Side-chain replacements in a minibinder against a biotin carboxyl carrier protein

The target is the biotin carboxyl carrier protein subunit of acetyl-CoA carboxylase from Cytophagales. The site comprises a largely hydrophobic surface of strands and loops near its N-terminus, together with the helix that follows. All structures and binding effects described here are computed, and none has been measured.

Target sequence: MFRASVNDQPPFEIDFTGDLPVLNGQPLTWDLARLNDRMFHILYQNRSYTAEILDLNPTEKTATIKINQAIHQIALKDRFDLLLEQMGMSTASLTKINDIKAPMPGLILSLSVQPGDTVHKGDTVLILEAMKMENVIKSPTDGTIKTVRISRGQTVEKNQVLVEFS

Starting binder, 86 residues: DEEEEEYDLEEYERFAALLAAAVFGGDLRPSYRRFVRFVRHEDFDRRYARRVLRLLRRHLRRARDPRERAQLAHVIVLLVRRLRRQ

Structure prediction before any mutation:
Amino acid sequence: MFRASVNDQPPFEIDFTGDLPVLNGQPLTWDLARLNDRMFHILYQNRSYTAEILDLNPTEKTATIKINQAIHQIALKDRFDLLLEQMGMSTASLTKINDIKAPMPGLILSLSVQPGDTVHKGDTVLILEAMKMENVIKSPTDGTIKTVRISRGQTVEKNQVLVEFS
Amino acid sequence: DEEEEEYDLEEYERFAALLAAAVFGGDLRPSYRRFVRFVRHEDFDRRYARRVLRLLRRHLRRARDPRERAQLAHVIVLLVRRLRRQ
């Protein structure tokens, strides 16, 4: 069983146990034809629809899908996602994160945290110059900063520990 | 055509939802892998794991899809084995 939220509306419950998909307990009889990797034709109750996948994000399980001329934003949750929600967890909180490591070699341009600071997931921690770009390194978790092992102007290697959480 | 668009809007949402679910294909692998890492994590929280186990068992009783049932059962076995060792 899956839940799909379309444009932040109350979700549909979707089940694929039989030959037909079931939405909110009701089977939907449609003829779905794939036209290419992203384009589909739908025939339903003698009416024709065009479907196009405009974007997919497998990590967040979100999609942007166009039906005829109307664009829809979909967020999908599977059984494990629903269990995580019931426990007050995100996918990130299942993995204990003790530190932040450099994702690539580079130069520390700035630091936004010091020991004792409390951060939330997504807060900016530092900026790393790599591949001729500034890379904003964000906290992967909520937590309190215990140790900052680097300084502005320091070069770092891939997987080098930059910051440790309490 | 405003009338035609309004008439079809509910079906558009249904089609978009179904297509998204079909494209992700019931792929539980990302969230399943997260649970496997949880069970194998060095700093395993036993109180939390017991709470997760209760929820997993409830969901297994209600699950009908054989693949989902197999994955739920496997995670449950991993958690039980972990709890016995600690």

The binder's first helix lies along the target's strands, while its other three helices gather around the target helix bearing Arg79, Phe80, Leu83 and Met87. Each mutant is made from the best design so far, called the parent.

When p.Glu11Phe/p.Phe15Met is modeled, the complex is destabilized, and the parent stays. In the parent's first helix, Glu11 touches target Tyr44, and Phe15 sits among target Leu28, Trp30, Ile42, Tyr44, Tyr49 and Ile67. A flexible methionine may fill this aromatic pocket less well than a ring, but the mutant cannot be placed reliably and either replacement could be responsible.

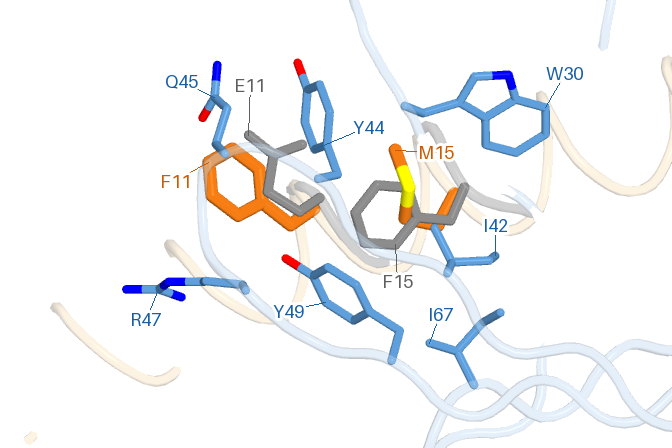
Binder p.Glu11Phe/p.Phe15Met near target Trp30, Tyr44 and Tyr49, with old side chains gray, new ones orange and target residues blue. Throughout, dashed lines are the polar contacts of just the one model drawn; the text follows the consensus of the predictions, so the two can differ.

The mutant p.Arg14Lys/p.Glu68Gln has lower predicted affinity than the parent. Binder Arg14 lies against target Phe12 and Leu23, and Glu68, in the fourth helix, forms a salt bridge with target Arg79. Lysine preserves a charge whereas glutamine removes one, but without a trustworthy model of the complex the cause remains open.

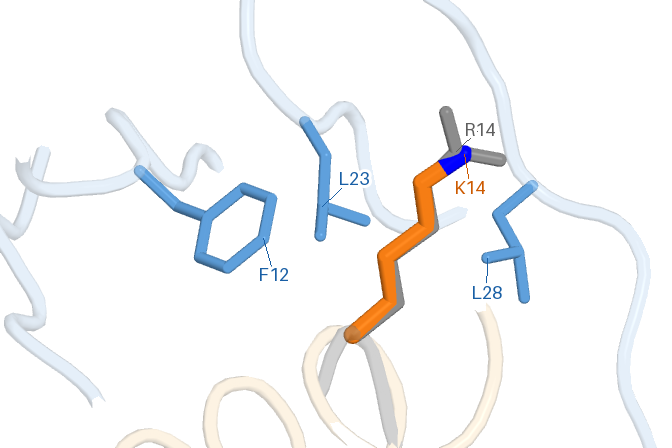
Binder p.Arg14Lys with target Phe12, Leu23 and Leu28.

Computed affinity after p.Tyr12Gly/p.Tyr32Leu stands below the parent's. Binder Tyr12 nestles against target Tyr49, Ile67, Ala70 and His72 and hydrogen-bonds to Asn68, while binder Tyr32 meets target Phe80. The mutant's placement is uncertain, but glycine removes a well-embedded ring and may also loosen the first helix.

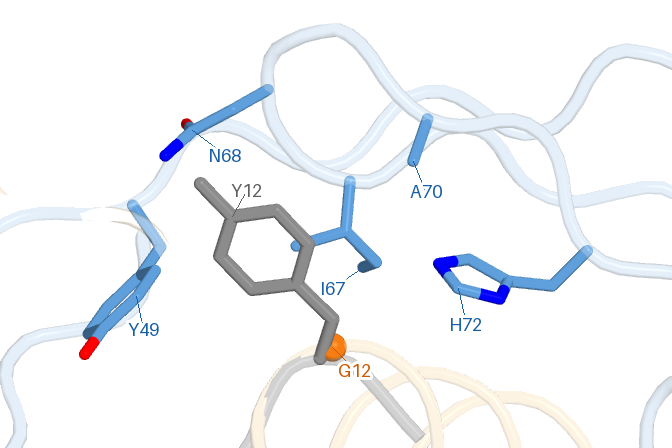
Binder p.Tyr12Gly with target Tyr49, Ile67, Asn68 and His72.

At first pass, p.Asp43Glu/p.Glu68Ser seems neutral for predicted binding, and it is not kept. Binder loop residue 43 makes no consistent target contact in either form. Ser68 still touches target Arg79 but gives up the salt bridge, suggesting that this charge pair is dispensable here, although new contacts elsewhere may compensate.

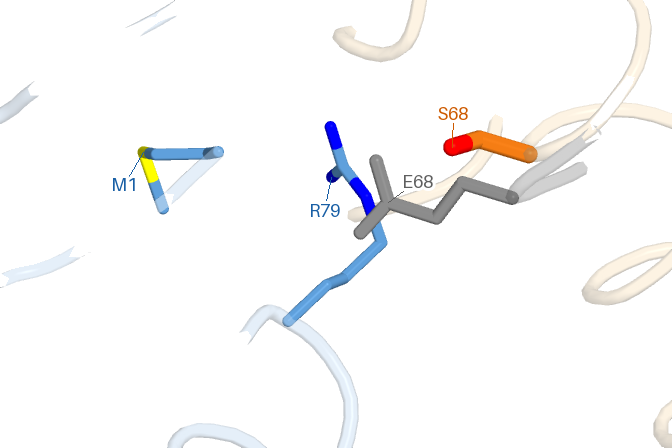
Binder p.Glu68Ser with target Met1 and Arg79.

The pair p.Phe38Leu/p.Ala63Phe is predicted to be neutral relative to the parent, which stays. Neither position engaged the target steadily before. Now binder Leu38 reaches target Met89, and Phe63, in a binder loop, meets target Arg79, Phe80 and Leu83. Polar contacts disappear elsewhere, including the hydrogen bond from binder His59 to target Arg79, perhaps offsetting the added burial.

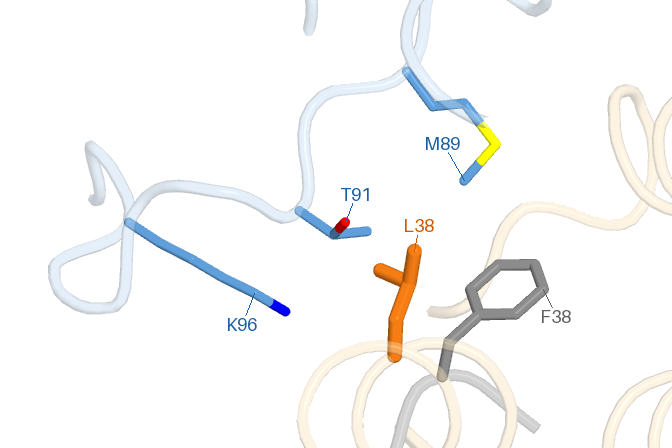
Binder p.Phe38Leu near target Met89, Thr91 and Lys96, with the old binder superposed on the new pose.

Once p.Glu10Arg/p.Arg14Ala is made, the binder is expected to grip more tightly, and this mutant becomes the parent. Glu10 had no steady partner, whereas Arg10 reaches from its loop to target Phe12 and hydrogen-bonds to the backbone of target Pro10. Ala14 keeps contact with target Phe12 but releases Leu23. Binder Glu11 also gains a salt bridge to target Arg47 and a hydrogen bond to Tyr49. Relocating the arginine may seat this end of the first helix better, though the two contributions cannot be separated.

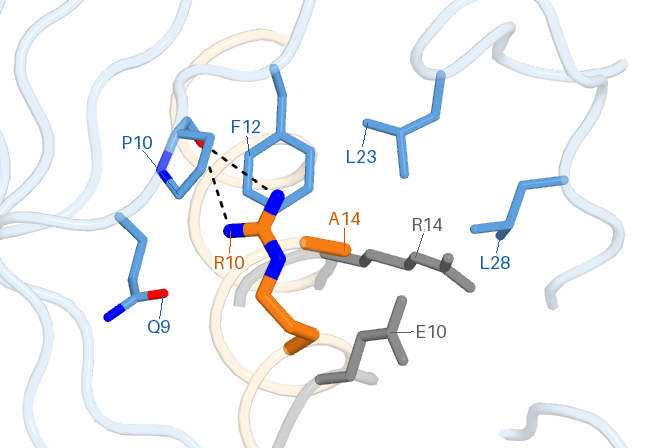
Binder p.Glu10Arg/p.Arg14Ala with target Pro10, Phe12 and Leu23.

When p.Glu13Pro/p.Ser31Ile is modeled, the complex is strongly destabilized. In the parent, Glu13 rests against target Val6, Gln9 and Phe12, and Ser31 hydrogen-bonds to target Asp78. No dependable bound arrangement emerges for the mutant. Proline plausibly disturbs the first helix, and an isoleucine side chain cannot supply serine's hydrogen bond.

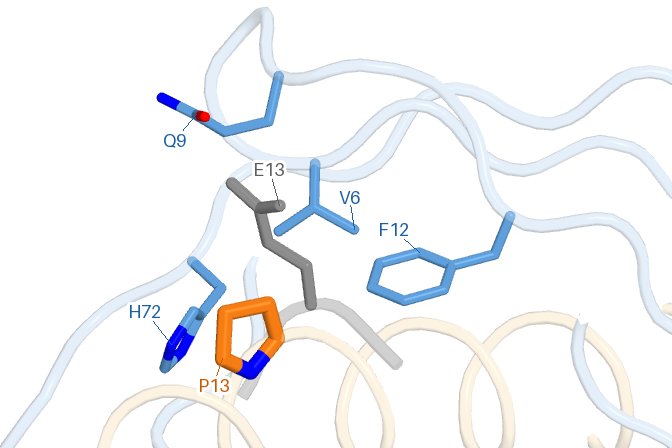
Binder p.Glu13Pro with target Val6, Gln9 and Phe12.

The mutant p.Tyr32Phe/p.Phe35Val has much higher predicted affinity and takes over as parent. Both positions lie in the binder's second helix. Residue 32 sheds its hydroxyl and stays on target Phe80, while Val35 touches the same target residues as the larger ring did: Phe80, Leu83, Leu84 and Met87. Nearby, binder Leu55 gains target Gln86 and Met87, as binder Phe44, Tyr48 and Ala49 lose their packing against that methionine. Reduced bulk may let the helices settle together better, but neither replacement is tested alone.

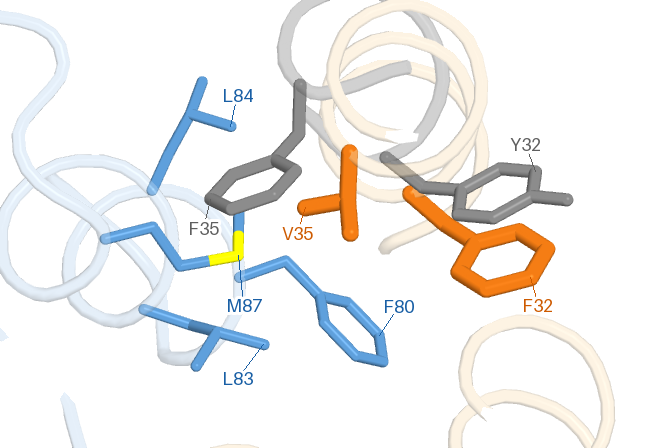
Binder p.Tyr32Phe/p.Phe35Val with target Phe80, Leu83, Leu84 and Met87.

Modeled affinity after p.Phe15Ile/p.Val35Phe falls far below the parent's. Ile15 retains target Ile42, Tyr44 and Tyr49 but loses Trp30, and the restored Phe35 holds only target Leu84. This fits a need for an aromatic ring at binder position 15 and a compact side chain at 35, without showing which matters more.

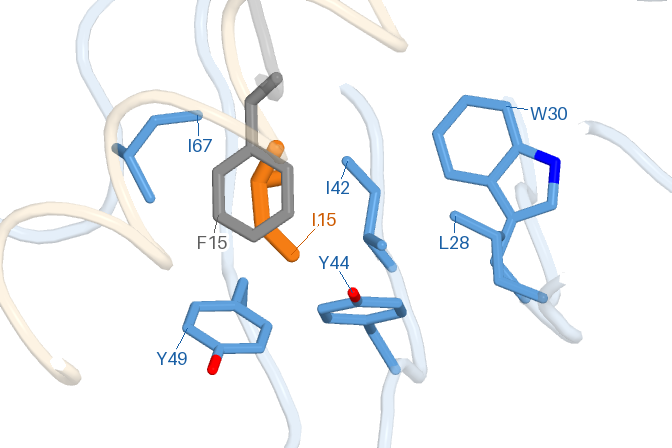
Binder p.Phe15Ile with target Trp30, Ile42, Tyr44 and Tyr49.

On a first look, p.Ala16Leu/p.Ala21Met seems to hurt predicted binding badly. Both alanines face the target from the first helix. Leu16 exchanges target Ile65 for Val6, and Met21 exchanges target Ile14 for Leu76. Binder Tyr12 meanwhile loses target Asn68 and Ala70, suggesting that the extra bulk shifts the helix out of its seat.

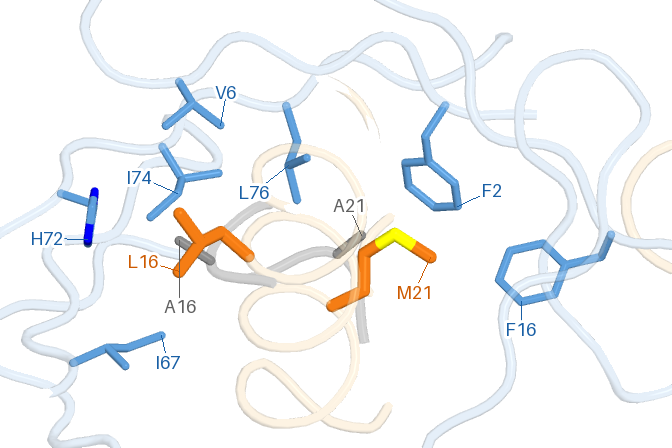
Binder p.Ala16Leu/p.Ala21Met with target Phe2, Val6, Phe16, Ile74 and Leu76.

By prediction, p.Arg10Phe/p.His59Gln is likely detrimental relative to the parent. Phe10 still lies on target Phe12 but cannot make arginine's hydrogen bond to the target backbone. In the third helix, His59 touched target Leu83 and hydrogen-bonded to Gln86, whereas Gln59 only grazes them. Either loss could account for the decline.

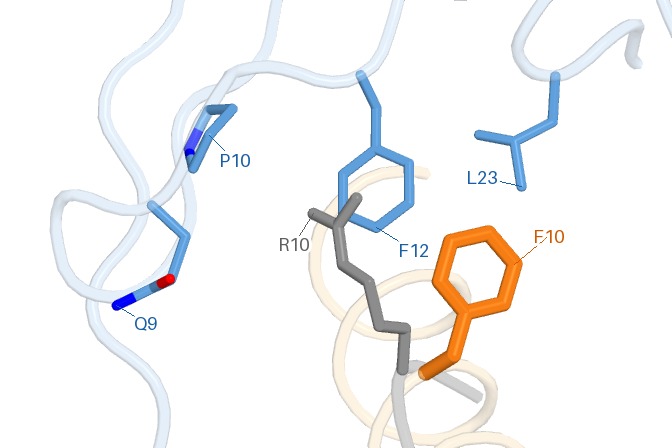
Binder p.Arg10Phe with target Gln9, Pro10 and Phe12.

With p.Leu19Lys/p.Val23Met in place, the binder is expected to hold about as tightly as the parent, which is retained. In the first helix, Lys19 keeps target Phe40 and Ile65 but loses Leu32, while Met23 adds target Ile53 to the existing Leu56 contact. Lysine's aliphatic stem may partly stand in for leucine, or a loss and a gain may cancel.

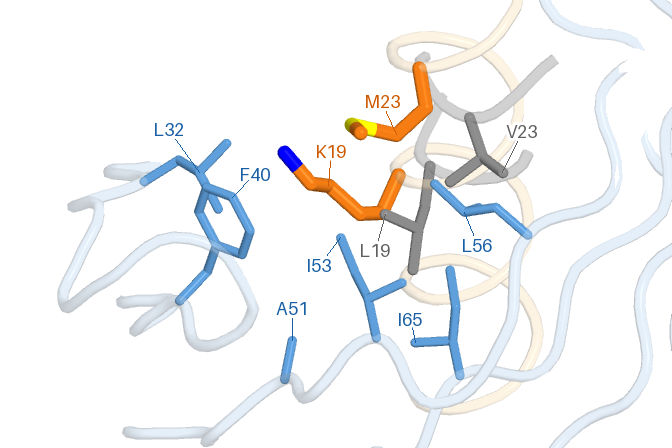
Binder p.Leu19Lys/p.Val23Met with target Leu32, Phe40, Ile53, Leu56 and Ile65.

When p.Ala22Leu/p.Tyr48Gly is modeled, the complex is stabilized, and the mutant becomes the parent. Ala22 only brushed target Phe16, whereas Leu22 rests against both Phe16 and Trp30, apparently filling spare hydrophobic space. In the third helix, Gly48 gives up tyrosine's hydrogen bond to the backbone of target Met87 and scarcely reaches Thr91 and Leu94. Binder Phe38, Phe44 and Arg51 gain contacts with target Gly88, Thr91 and Ser90, respectively, so removing the ring may let that segment approach. The benefit could come from either replacement or both.

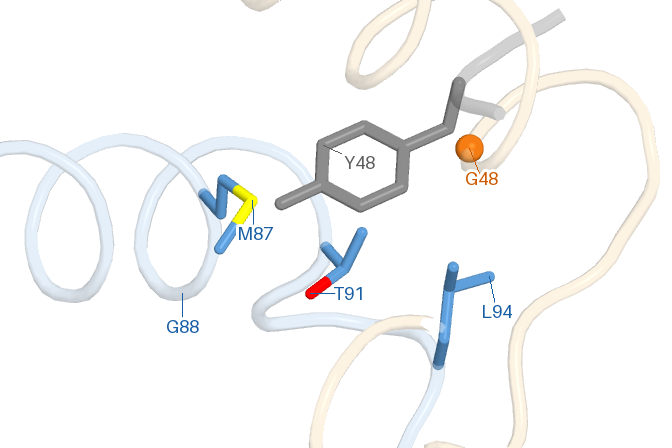
Binder p.Tyr48Gly with target Met87, Gly88, Thr91 and Leu94.

The mutant p.Val35Ile/p.Glu68Ser has lower computed affinity than the parent. Ile35 adds target Leu84 to valine's contacts, and Ser68 trades the salt bridge with target Arg79 for a hydrogen bond. The recently gained contacts with target Gly88, Ser90 and Thr91 vanish. Since Ser68 was tolerated earlier, suspicion falls on isoleucine's extra bulk, although that comparison involved a different parent and partner replacement.

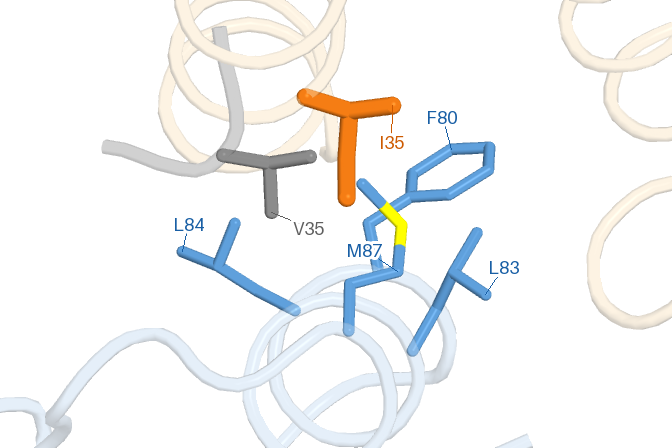
Binder p.Val35Ile with target Phe80, Leu83, Leu84 and Met87.

Predicted affinity after p.Phe32Leu/p.His59Ala stands below the parent's. Leu32 hardly reaches target Phe80, where the ring sat snugly, and Ala59 loses histidine's contacts with target Leu83 and Gln86. Binder Leu28 and Val35 also lose contacts in this region, so the smaller side chains probably leave the target helix less well enclosed.

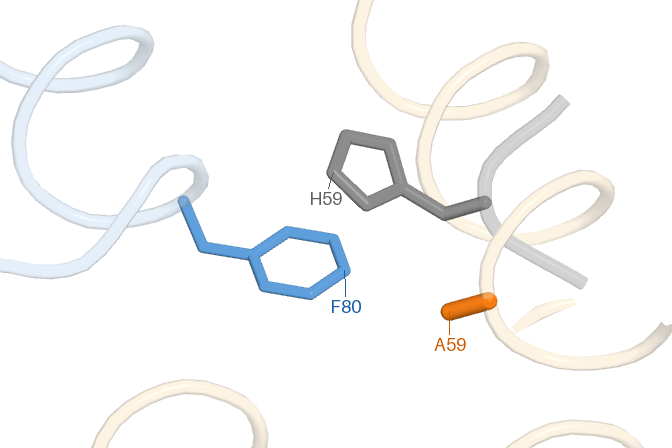
Binder p.His59Ala near target Phe80, with the old binder superposed on the new pose.

The best design overall carries p.Glu10Arg/p.Arg14Ala/p.Ala22Leu/p.Tyr32Phe/p.Phe35Val/p.Tyr48Gly. It is predicted to bind far better than the starting binder, and its interface is modeled with confidence.

Final sequence: DEEEEEYDLREYEAFAALLAALVFGGDLRPSFRRVVRFVRHEDFDRRGARRVLRLLRRHLRRARDPRERAQLAHVIVLLVRRLRRQ

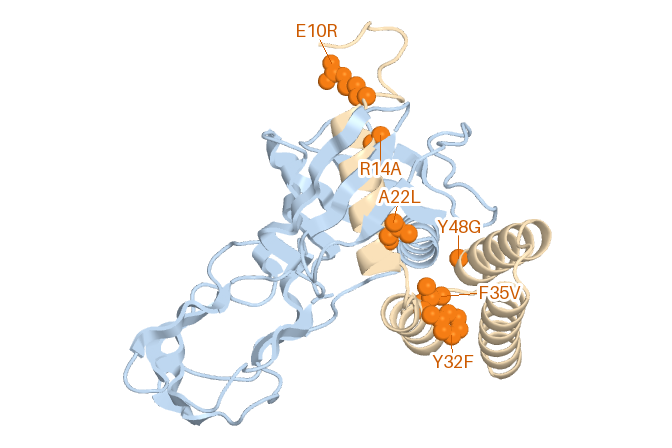
The final complex, with the target pale blue, the binder pale orange and side chains that differ from the start shown as orange spheres.

Against the target's strands, the predictions favor an unbroken first helix with large and small side chains in the places that fit them. On the binder, that means aromatic Tyr12 and Phe15, small Ala16 and Ala21, and hydrophobic Leu18, Leu22 and Phe24, with some latitude at 19 and 23. Arg10 is favored together with Ala14, although its own contacts do not persist in the final model.

Around the target helix, they favor binder Phe32 against target Phe80, a compact Val35 beside target Leu83 and Met87, and hydrogen bonds from binder Ser31 and His59 to target Asp78 and Gln86. Binder Gly48 is favored in company with Leu22, while the charge at 68 appears less essential. The changes to avoid are proline at 13, glycine at 12, extra bulk at 16, 21 or 35, and loss of the rings at 15, 32 or 59. Each of these preferences is inferred from paired replacements. Across them, a new contact alone is a poor guide to predicted affinity, and the fit of the neighboring residues seems to matter as much.